The target is Spherulation-specific family 4, from Tracheophyta.

Target sequence: MAFSIDSHAHSTSISTFLILALFAAATQLVYHHRLGAEAASMQVMVPAYFNPTGNAAAWAALNSAASSLPNRVVAIANPSNGPSTSQQSDYVAAISSLHSASGRVVGYVYSGYGNRALASVKADIDSWYAFYSIDGIFIDEVANTDGEQSYYQQLYQYIKSKNSSSLVVNNPGTSTLSSYLFYNGTRVADVICVFESSGAAALQWTTQSWTSSYDPSNFLALAYNTSDVDVEDFDYGDVIDHAYQQRAGWVYVTSDTLPNPWDTVPSYFSNEIEYIAEDNYLP

Starting minibinder sequence: KERARERLQRILRRLKRRAKRQKMSAEEIIIYHLAIAELAKDAGFTVEEQVEMFKNILYDVLGDKLSDEEFDEHIEIMRILTEMAFAQ

A model of the two together, with the target as the first chain:
């Protein structure tokens, strides 16, 4: 559109085309970001690989998180790479406390990338439901190559047969095939962990295109080695923003490191929970 | 009101870090900064306050790469855009 001569005497370096282009670009960014606003609020899934007796403060932090995010916090309990051989009273008490705070607990089992005998995995599942009042199962060491879909679908059906409301979480820890979510028209998992690495790696991660056809609540991202003290370039909030952008409906970020990055909670855990509760991520 | 301003300040700190990490251009910084203008308005920021926050980010990210004239130009662009956004 035509300009007044007065507006151009001093400002010939400021283009009306540039102004409108920048305004349009920002409008598009906001519009794209707002399309995600109809998705369910992000949820938190914490590998709680720390026993309640020795880690009362960490389990108290889980209770506080669950109270802040009712029905949106799930802890993964792992006494001994599985349910162990008998009920442990400290886990009974910890699970009861987290339930009272409106949290959920799923039990850890491992599948050896489909190589562990199905009956052995089912026996661990049986022990979880026999020993504890749990809300589902987290299956670790999940295959992501073609050929094991039926194995995981059978485990899905078995877990649901124990309690139809059970949450089934499968962890390949990386990109996978859409057939590990739905195979031959029926579900294989409720949640798939599609990212499990450092926060630095999370900022470089791009989710697979097939995930756009499914609800973000089907996808989990876990990030470790992310500290707000040691990393001036980014913090846990940047990682959460990115996980949201990659359509992970479940997230957890920790400062803990290999070889077991899940045996503590980060000092910033309450701040991370507050950020998720605010539900206002940078586009 | 106070919560909204605190929330915005956290978002702006993260934008600054992202801009440094990604070595954003002045135009990219403008686009992201403008994308949160409605939040800034709702939090009670004035146009001048929003422009001042932009100046801090622009200087920290591109202070060694832009001339004084280029800085002034981008600041004026941001002011115009912020006035447009706040008028909506």
């Amino acid at each position: 559109m035509a300009f007044s001569i007065d507006s151009h005497a001093h400002s010939t370096s400021i283009s009306t085309f540039l102004i409108l282009a920048l305004f349009a670009a920002a409008t598009q960014l906001v519009y794209h970001h707002r399309l995600g606003a109809e998705a369910a609020s992000m949820q938190v899934m914490v590998p709680a690989y720390f026993n309640p007796t020795g880690n009362a403060a960490a389990w108290a932090a889980l209770n506080s998180a669950a109270s802040s995010l009712p029905n949106r916090v799930v802890a993964i309990a792992n006494p001994s790479n599985g349910p162990s051989t008998s009920q442990q009273s400290d886990y009974v008490a910890a699970i009861s406390s987290l339930h009272s705070a409106s949290g959920r607990v799923v039990g850890y089992v491992y599948s050896g990338y489909g190589n562990r005998a199905l009956a052995s995995v089912k026996a661990d599942i049986d022990s979880w439901y026999a020993f504890y009042s749990i809300d589902g199962i987290f299956i670790d060491e999940v295959a992501n190559t073609d050929g094991e879909q039926s194995y995981y679908q059978q485990l899905y059906q078995y877990i649901k047969s124990k309690n139809s409301s059970s949450l089934v979480v499968n962890n390949p820890g990386t990109s996978t095939l859409s057939s590990y979510l739905f195979y031959n028209g029926t579900r294989v998992a409720d949640v798939i962990c599609v990212f499990e690495s450092s926060g630095a790696a999370a900022l470089q991660w791009t989710t697979q295109s097939w995930t756009s056809s499914y609800d973000p609540s089907n996808f989990l991202a876990l990030a470790y080695n992310t500290s707000d003290v040691d990393v001036e370039d980014f913090d846990y909030g940047d990682v959460i923003d990115h996980a949201y952008q990659q359509r992970a409906g479940w997230v957890y970020v920790t400062s803990d490191t290999l070889p077991n990055p899940w045996d503590t909670v980060p000092s910033y855990f309450s701040n991370e929970i507050e950020y998720i509760a605010e539900d206002n991520y940078l586009p | 009101k106070e919560r909204a301003r605190e929330r915005l300040q956290r978002i702006l700190r993260r934008l600054k870090r992202r801009a440094k990490r990604q070595k954003m251009s002045a135009e990219e910084i403008i686009i992201y900064h403008l994308a949160i203008a409605e939040l800034a308005k709702d939090a009670g920021f004035t146009v001048e306050e929003q422009v001042e926050m932009f100046k801090n980010i622009l200087y920290d990210v591109l202070g060694d790469k832009l001339s004084d004239e280029e800085f002034d130009e981008h600041i004026e662009i941001m002011r115009i855009l912020t006035e447009m956004a706040f008028a909506q």

All structures and effects described here are computed predictions, and none has been confirmed by experiment.

## Variant 1: R21T and M84I

The starting design serves as the reference. Its R21, on helix 1, touches target L203, hydrogen-bonds to the D233 backbone and forms a salt bridge with D238. Binder M84, on helix 4, rests against target I19 and F23. With R21T and M84I, predicted affinity falls sharply.

The binder can no longer be placed reliably. Threonine is too short and neutral to replace arginine's salt bridge, which may matter, but either substitution could be responsible.

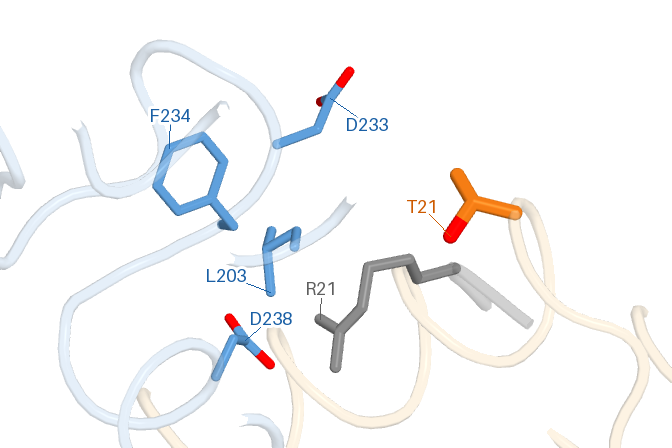
R21T near target L203, D233 and D238, with the old side chain in gray, the new one in orange and target residues in blue. In every panel, a dashed line is a polar contact in that particular model; the text goes by what most predictions agree on, which may be fewer bonds.

## Variant 2: R14H and A35R

Binder R14, on helix 1, pairs with target D235 and lies against G237 and Y275, while binder A35, on helix 2, touches target L29. Introducing R14H and A35R brings a large fall in predicted affinity.

No dependable binding geometry emerges. Histidine, shorter and mostly neutral, probably pairs poorly with aspartate, and arginine may be an awkward neighbor for the target's leucine.

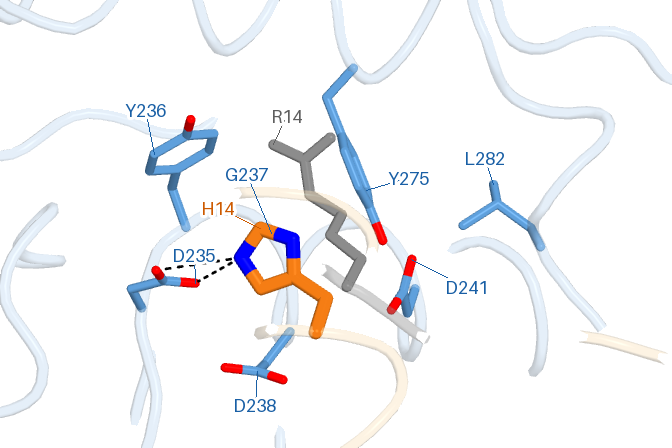
R14H beside target D235, G237 and Y275.

## Variant 3: A35V and I77T

A35V enlarges the side chain facing target L29. I77T puts a smaller, polar residue where helix 4 meets target I14 and I19. Predicted affinity is essentially unchanged, and the reference stays.

V35 reaches target A26, V30 and P283 as well as L29, whereas T77 only grazes target I19 and L22. A packing gain may offset a loss, or both changes may matter little.

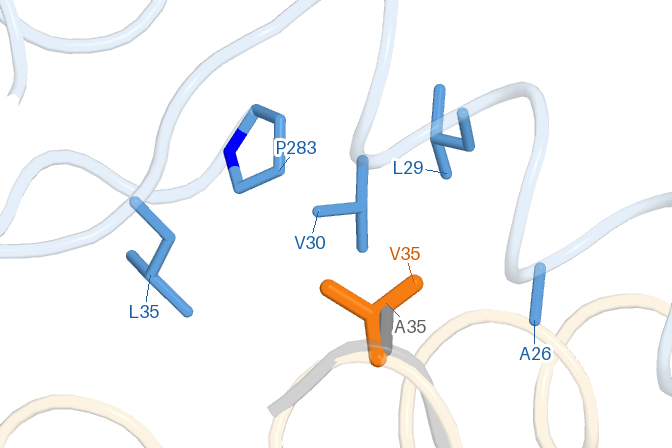
A35V among target A26, L29, V30 and P283.

## Variant 4: R21L and E76G

R21L replaces the arginine that contacts target L203, D233 and D238, and E76G removes a helix 4 side chain lying against target I14. Predicted affinity falls.

The modelled complex is too uncertain to show new contacts. Leucine cannot reproduce arginine's polar interactions, and glycine tends to destabilize helices, so both are plausible causes.

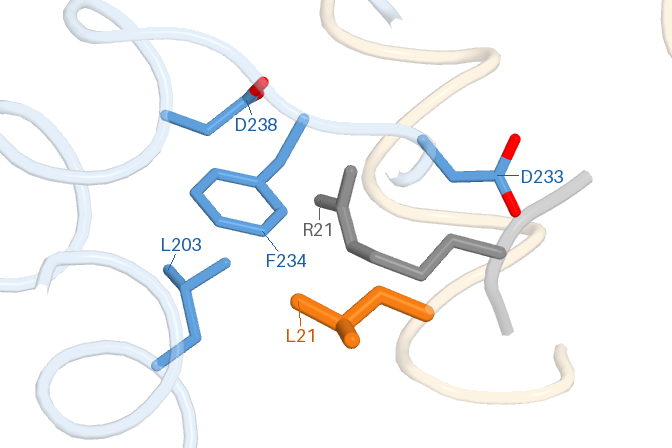
R21L with target L203, D233, F234 and D238.

## Variant 5: A35E and E76W

Binder A35 touches target L29, and binder E76 touches target I14. When A35E adds a charge at the first site and E76W a large ring at the second, predicted affinity falls steeply.

Where the binder sits is now unclear. Glutamate may pay for shedding water beside a nonpolar surface, though the tryptophan's bulk could also contribute.

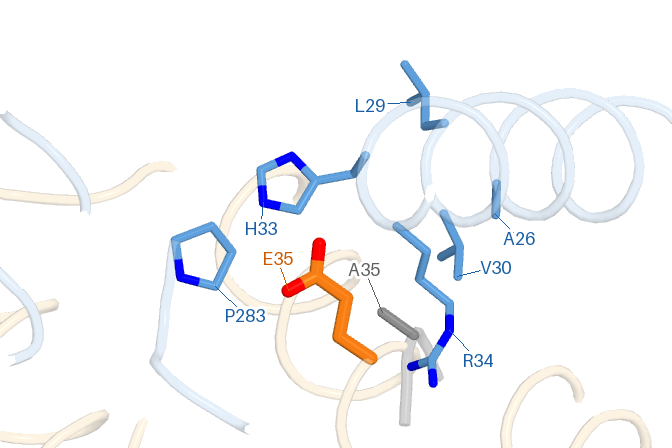
A35E near target L29, V30 and H33.

## Variant 6: R14Y and R18N

R14Y replaces the arginine contacting target D235, G237 and Y275. One helical turn along, R18N replaces the arginine that leans on target L282 and hydrogen-bonds to the P283 backbone. The result is a large fall in predicted affinity.

The prediction offers no trustworthy arrangement. Both substitutions remove positive charge from a helix facing acidic target residues, which is a likely cost, although their effects cannot be separated.

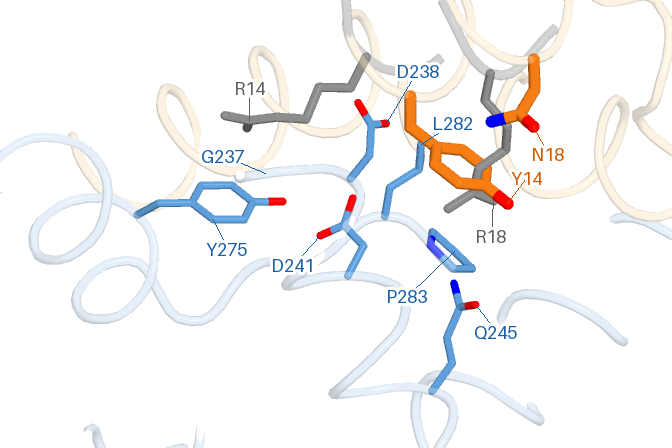
R14Y and R18N, laid onto the reference pose, with target D238, Y275, L282 and P283.

## Variant 7: I31F and L34M

On helix 2, binder I31 nestles against target L22, A25 and A26, and binder L34 against target F23 and A26. I31F and L34M keep both positions hydrophobic. Predicted affinity falls far below that of the reference.

No reliable pose is available to inspect. One possibility is that the helices approach closely at the target's small alanines, leaving little room for a phenyl ring. Matching polarity does not guarantee matching shape.

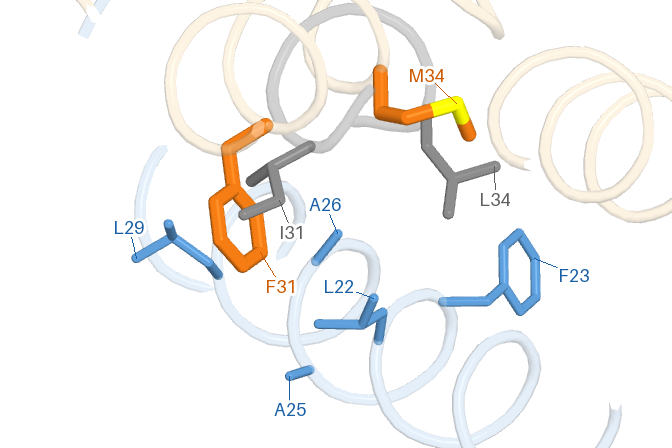
I31F and L34M facing target L22, F23, A25 and A26.

## Variant 8: K1M and E38M

K1M alters the binder's first residue, which has no lasting contact with the target. E38M replaces a helix 2 glutamate that forms a salt bridge with target R34. Predicted affinity rises, and this variant becomes the reference, carrying both substitutions forward.

M38 lies across target F23, A26 and V30, while M1 still makes no stable contact. Elsewhere, binder I11 gains target N280 and L282, and helix 4 loses contact with target I14. The likeliest explanation is that a long, flexible, nonpolar side chain gains more at position 38 than the salt bridge provided, though E38M is not tested alone.

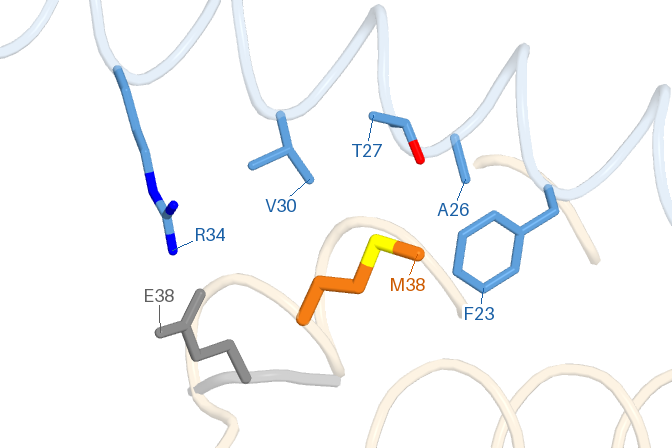
E38M with target F23, A26, V30 and R34.

## Variant 9: R14S and L15M

In the new reference, binder R14 pairs with target D235 and touches G237, Y275 and L282, while binder L15 just brushes L282. With R14S and L15M, predicted affinity falls.

S14 hydrogen-bonds to target D238 and D241, and M15 settles against target L282. These new contacts apparently do not make up for arginine's charge and broad contact surface.

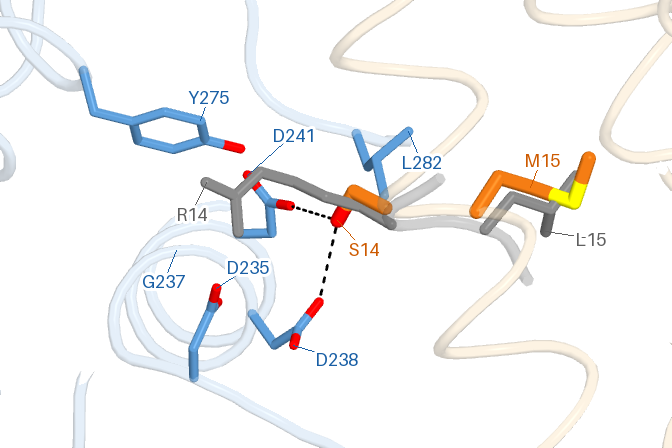
R14S and L15M near target D235, D238, D241 and L282.

## Variant 10: A40E and A85L

Binder A40, on helix 2, has no persistent target contact, and binder A85, on helix 4, only skims target F23. A40E and A85L enlarge both. Predicted affinity rises, so both substitutions pass into a new reference.

E40 hydrogen-bonds to target N280, while L85 remains at the fringe of target F23. Binder R3 also gains a salt bridge with target E274, and binder R14 a contact with target D238. The added polar interactions may explain the gain, but neither substitution can be credited separately.

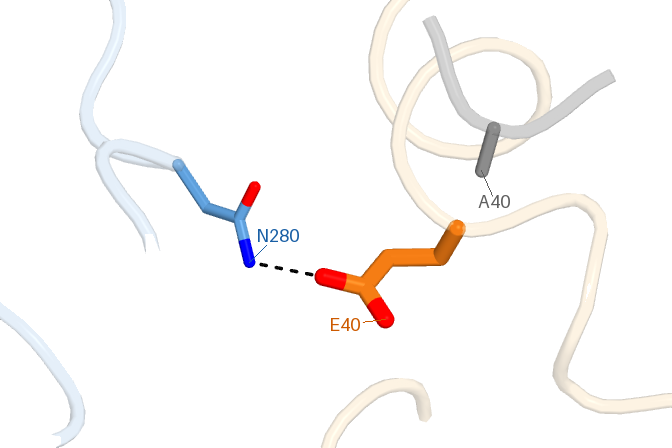
A40E beside target N280.

## Variant 11: I11F and M38H

I11F changes a helix 1 residue that touches target Y275 and N280. M38H changes the methionine now spanning target F23, A26, T27 and V30. Here predicted affinity falls.

F11 adds contacts with target Y281 and L282, but H38 keeps only target V30, and binder R3 and R21 lose their salt bridges. The more polar, less flexible histidine probably covers the methionine's patch poorly, although the new phenylalanine may also disturb helix 1.

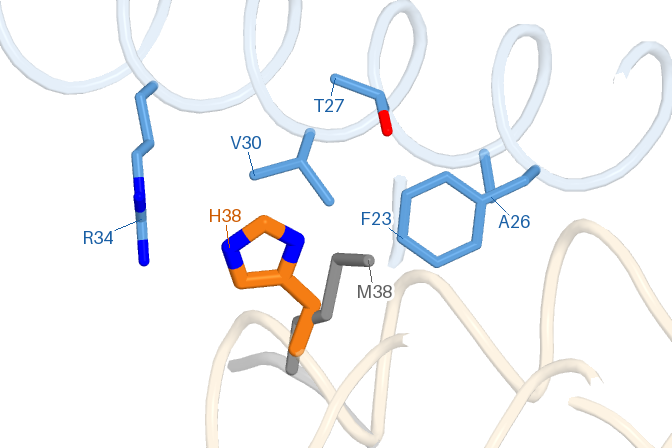
M38H with target F23, A26, T27 and V30.

## Variant 12: R7I and L85W

Binder R7, on helix 1, lies against target E278, and binder L85 has marginal contact with target F23. After R7I and L85W, predicted affinity falls a long way.

The binder's placement becomes uncertain. Losing a positive charge near the target's glutamate could be costly, as could fitting in a tryptophan.

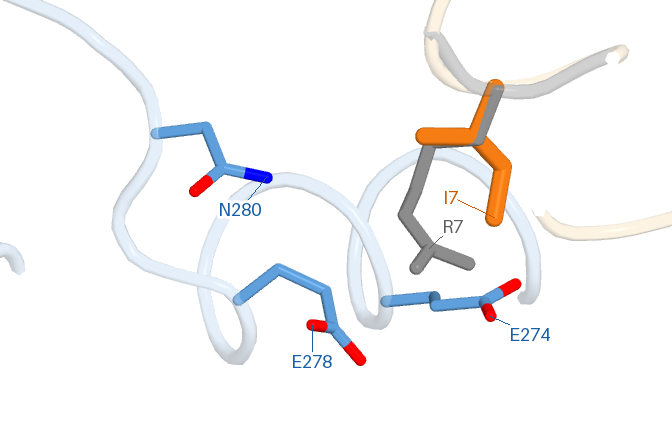
R7I, laid onto the reference pose, near target E274, E278 and N280.

## Variant 13: R7M and R18M

R7M replaces the arginine beside target E278. R18M replaces one that now touches target Q245 and hydrogen-bonds to the backbone of L282 and P283. Predicted affinity falls heavily.

No convincing complex is predicted. Methionine retains much of arginine's length but has neither its charge nor its side-chain hydrogen-bond donors, suggesting that length alone is insufficient at one or both sites.

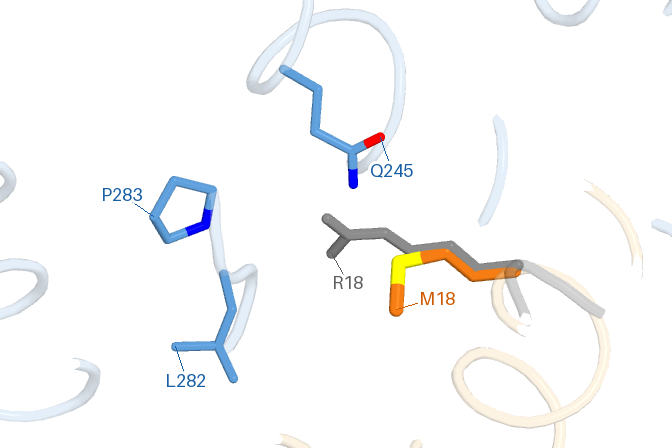
R18M, laid onto the reference pose, with target Q245, L282 and P283.

## Variant 14: R7K and L85K

R7K preserves the positive charge next to target E278, while L85K introduces one where leucine lightly meets target F23. A steep fall in predicted affinity follows.

K7 touches target E278 and N280, and K85 still only grazes target F23. Binder R18 loses its contact with target Q245 and its hydrogen bond to L282, and binder Y32 also loses L282, though other contacts appear. The contacts at the substituted sites do not explain so large a loss.

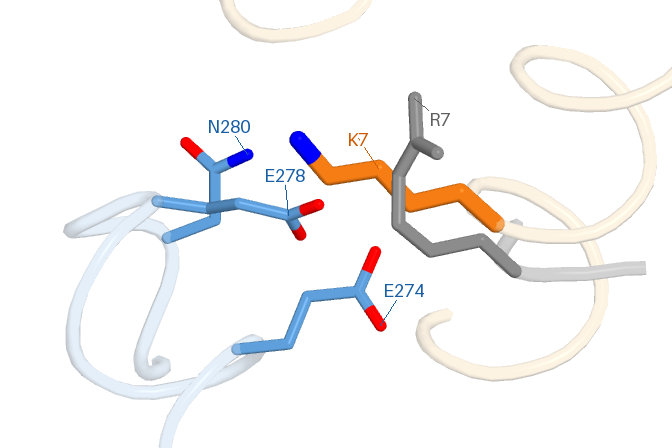
R7K beside target E274, E278 and N280.

## Variant 15: R7G and R13K

R7G removes the side chain touching target E278, and R13K conservatively changes a helix 1 residue with no consistent target contact. Predicted affinity falls sharply.

Neither new residue holds a target contact. The binder shifts, its R21 loses the salt bridge with target D238, and its R18 loses target Q245 and the hydrogen bond to L282. Glycine may loosen helix 1, or the arginine may help to position it.

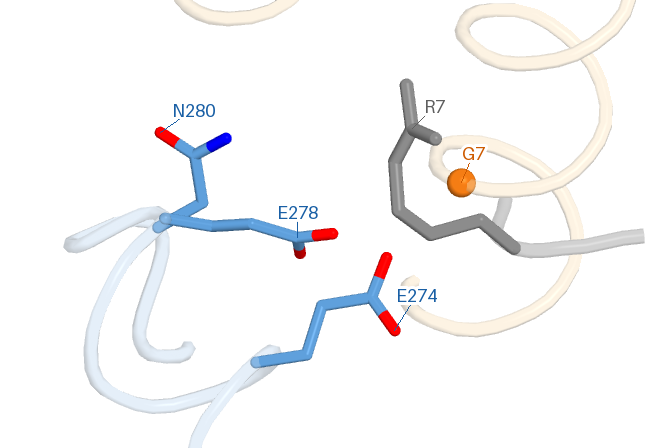
R7G near target E274, E278 and N280.

## Variant 16: R7L and E27R

Binder R7 contacts target E278, and binder E27, on helix 2, rests on target L22. Combining R7L with the charge reversal E27R makes predicted affinity fall greatly.

The pose is too doubtful to interpret. Every replacement of binder R7 accompanies a large loss, which suggests a preference for arginine, but each comes with a second substitution.

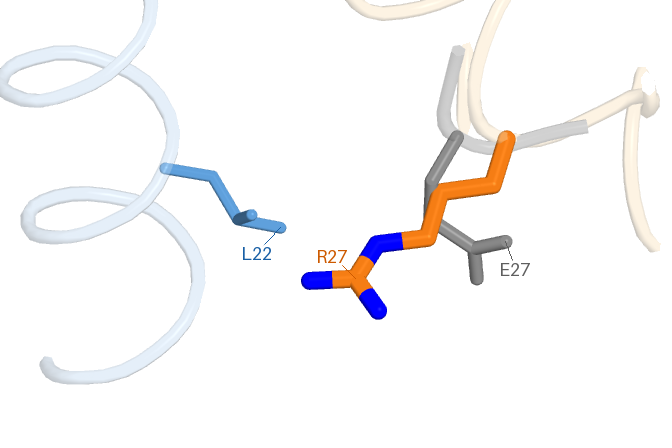
E27R beside target L22.

## Variant 17: A35E and M38L

A35E changes the alanine touching target L29, and M38L puts a branched side chain where methionine covers target F23, A26, T27 and V30. Predicted affinity falls by a wide margin.

E35 touches target L29 and V30 and hydrogen-bonds to H33, but L38 retains only target V30. Binder R18 also loses its interactions with target Q245, L282 and P283. Leucine may lack methionine's reach, and glutamate may again be costly beside nonpolar residues despite its hydrogen bond.

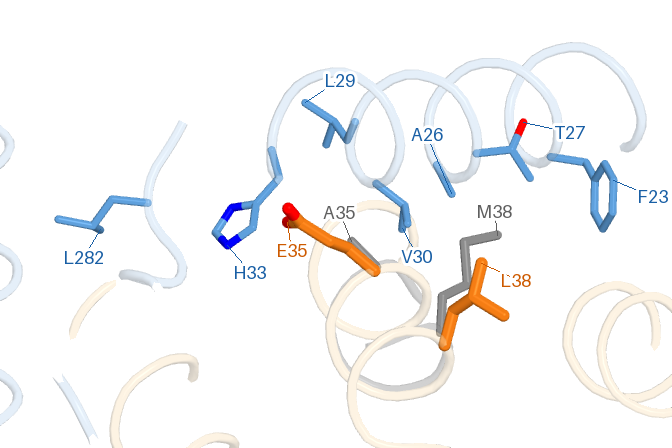
M38L and A35E with target F23, A26, L29, V30 and H33.

## What the predictions favor

The best design overall is variant 10, which carries K1M, E38M, A40E and A85L. Its predicted affinity is far above that of the starting design, and its interface is modelled with confidence.

Final sequence: MERARERLQRILRRLKRRAKRQKMSAEEIIIYHLAIAMLEKDAGFTVEEQVEMFKNILYDVLGDKLSDEEFDEHIEIMRILTEMLFAQ

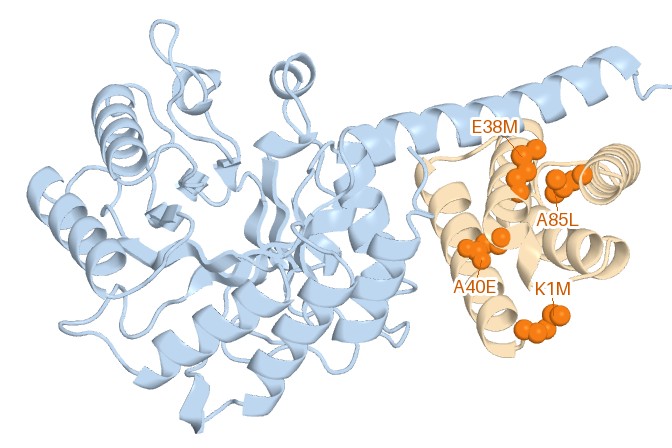
The whole final complex, with the target in pale blue, the binder in pale orange and side chains that differ from the start as orange spheres.

On helix 1, the predictions favor a row of arginines. Binder R14, R17 and R21 form salt bridges within the target's acidic cluster of D230, D235 and D238. Binder R3 and R7 meet target E274 and E278, respectively, and binder R18 hydrogen-bonds to the target's C-terminal backbone.

On helices 2 and 4, they favor well-fitted nonpolar side chains. Binder I31, L34, A35 and M38 follow the target helix from L22 to V30, with methionine covering more of it from position 38 than histidine or leucine does. Binder I77, I80, L81 and M84 gather around target I19 and its neighbors. Hydrogen bonds from binder Y32 to the target P283 backbone and from binder E40 to target N280 supplement this packing.

Because the substitutions come in pairs, advice about single positions remains an inference. With that caution, the predictions favor keeping arginine at binder positions 7, 14, 18 and 21, a small nonpolar residue such as alanine or valine at 35, and methionine at 38. They argue against stripping positive charge from helix 1, placing either charge at 35, adding aromatic bulk at 31, or putting glycine into the contacting helices.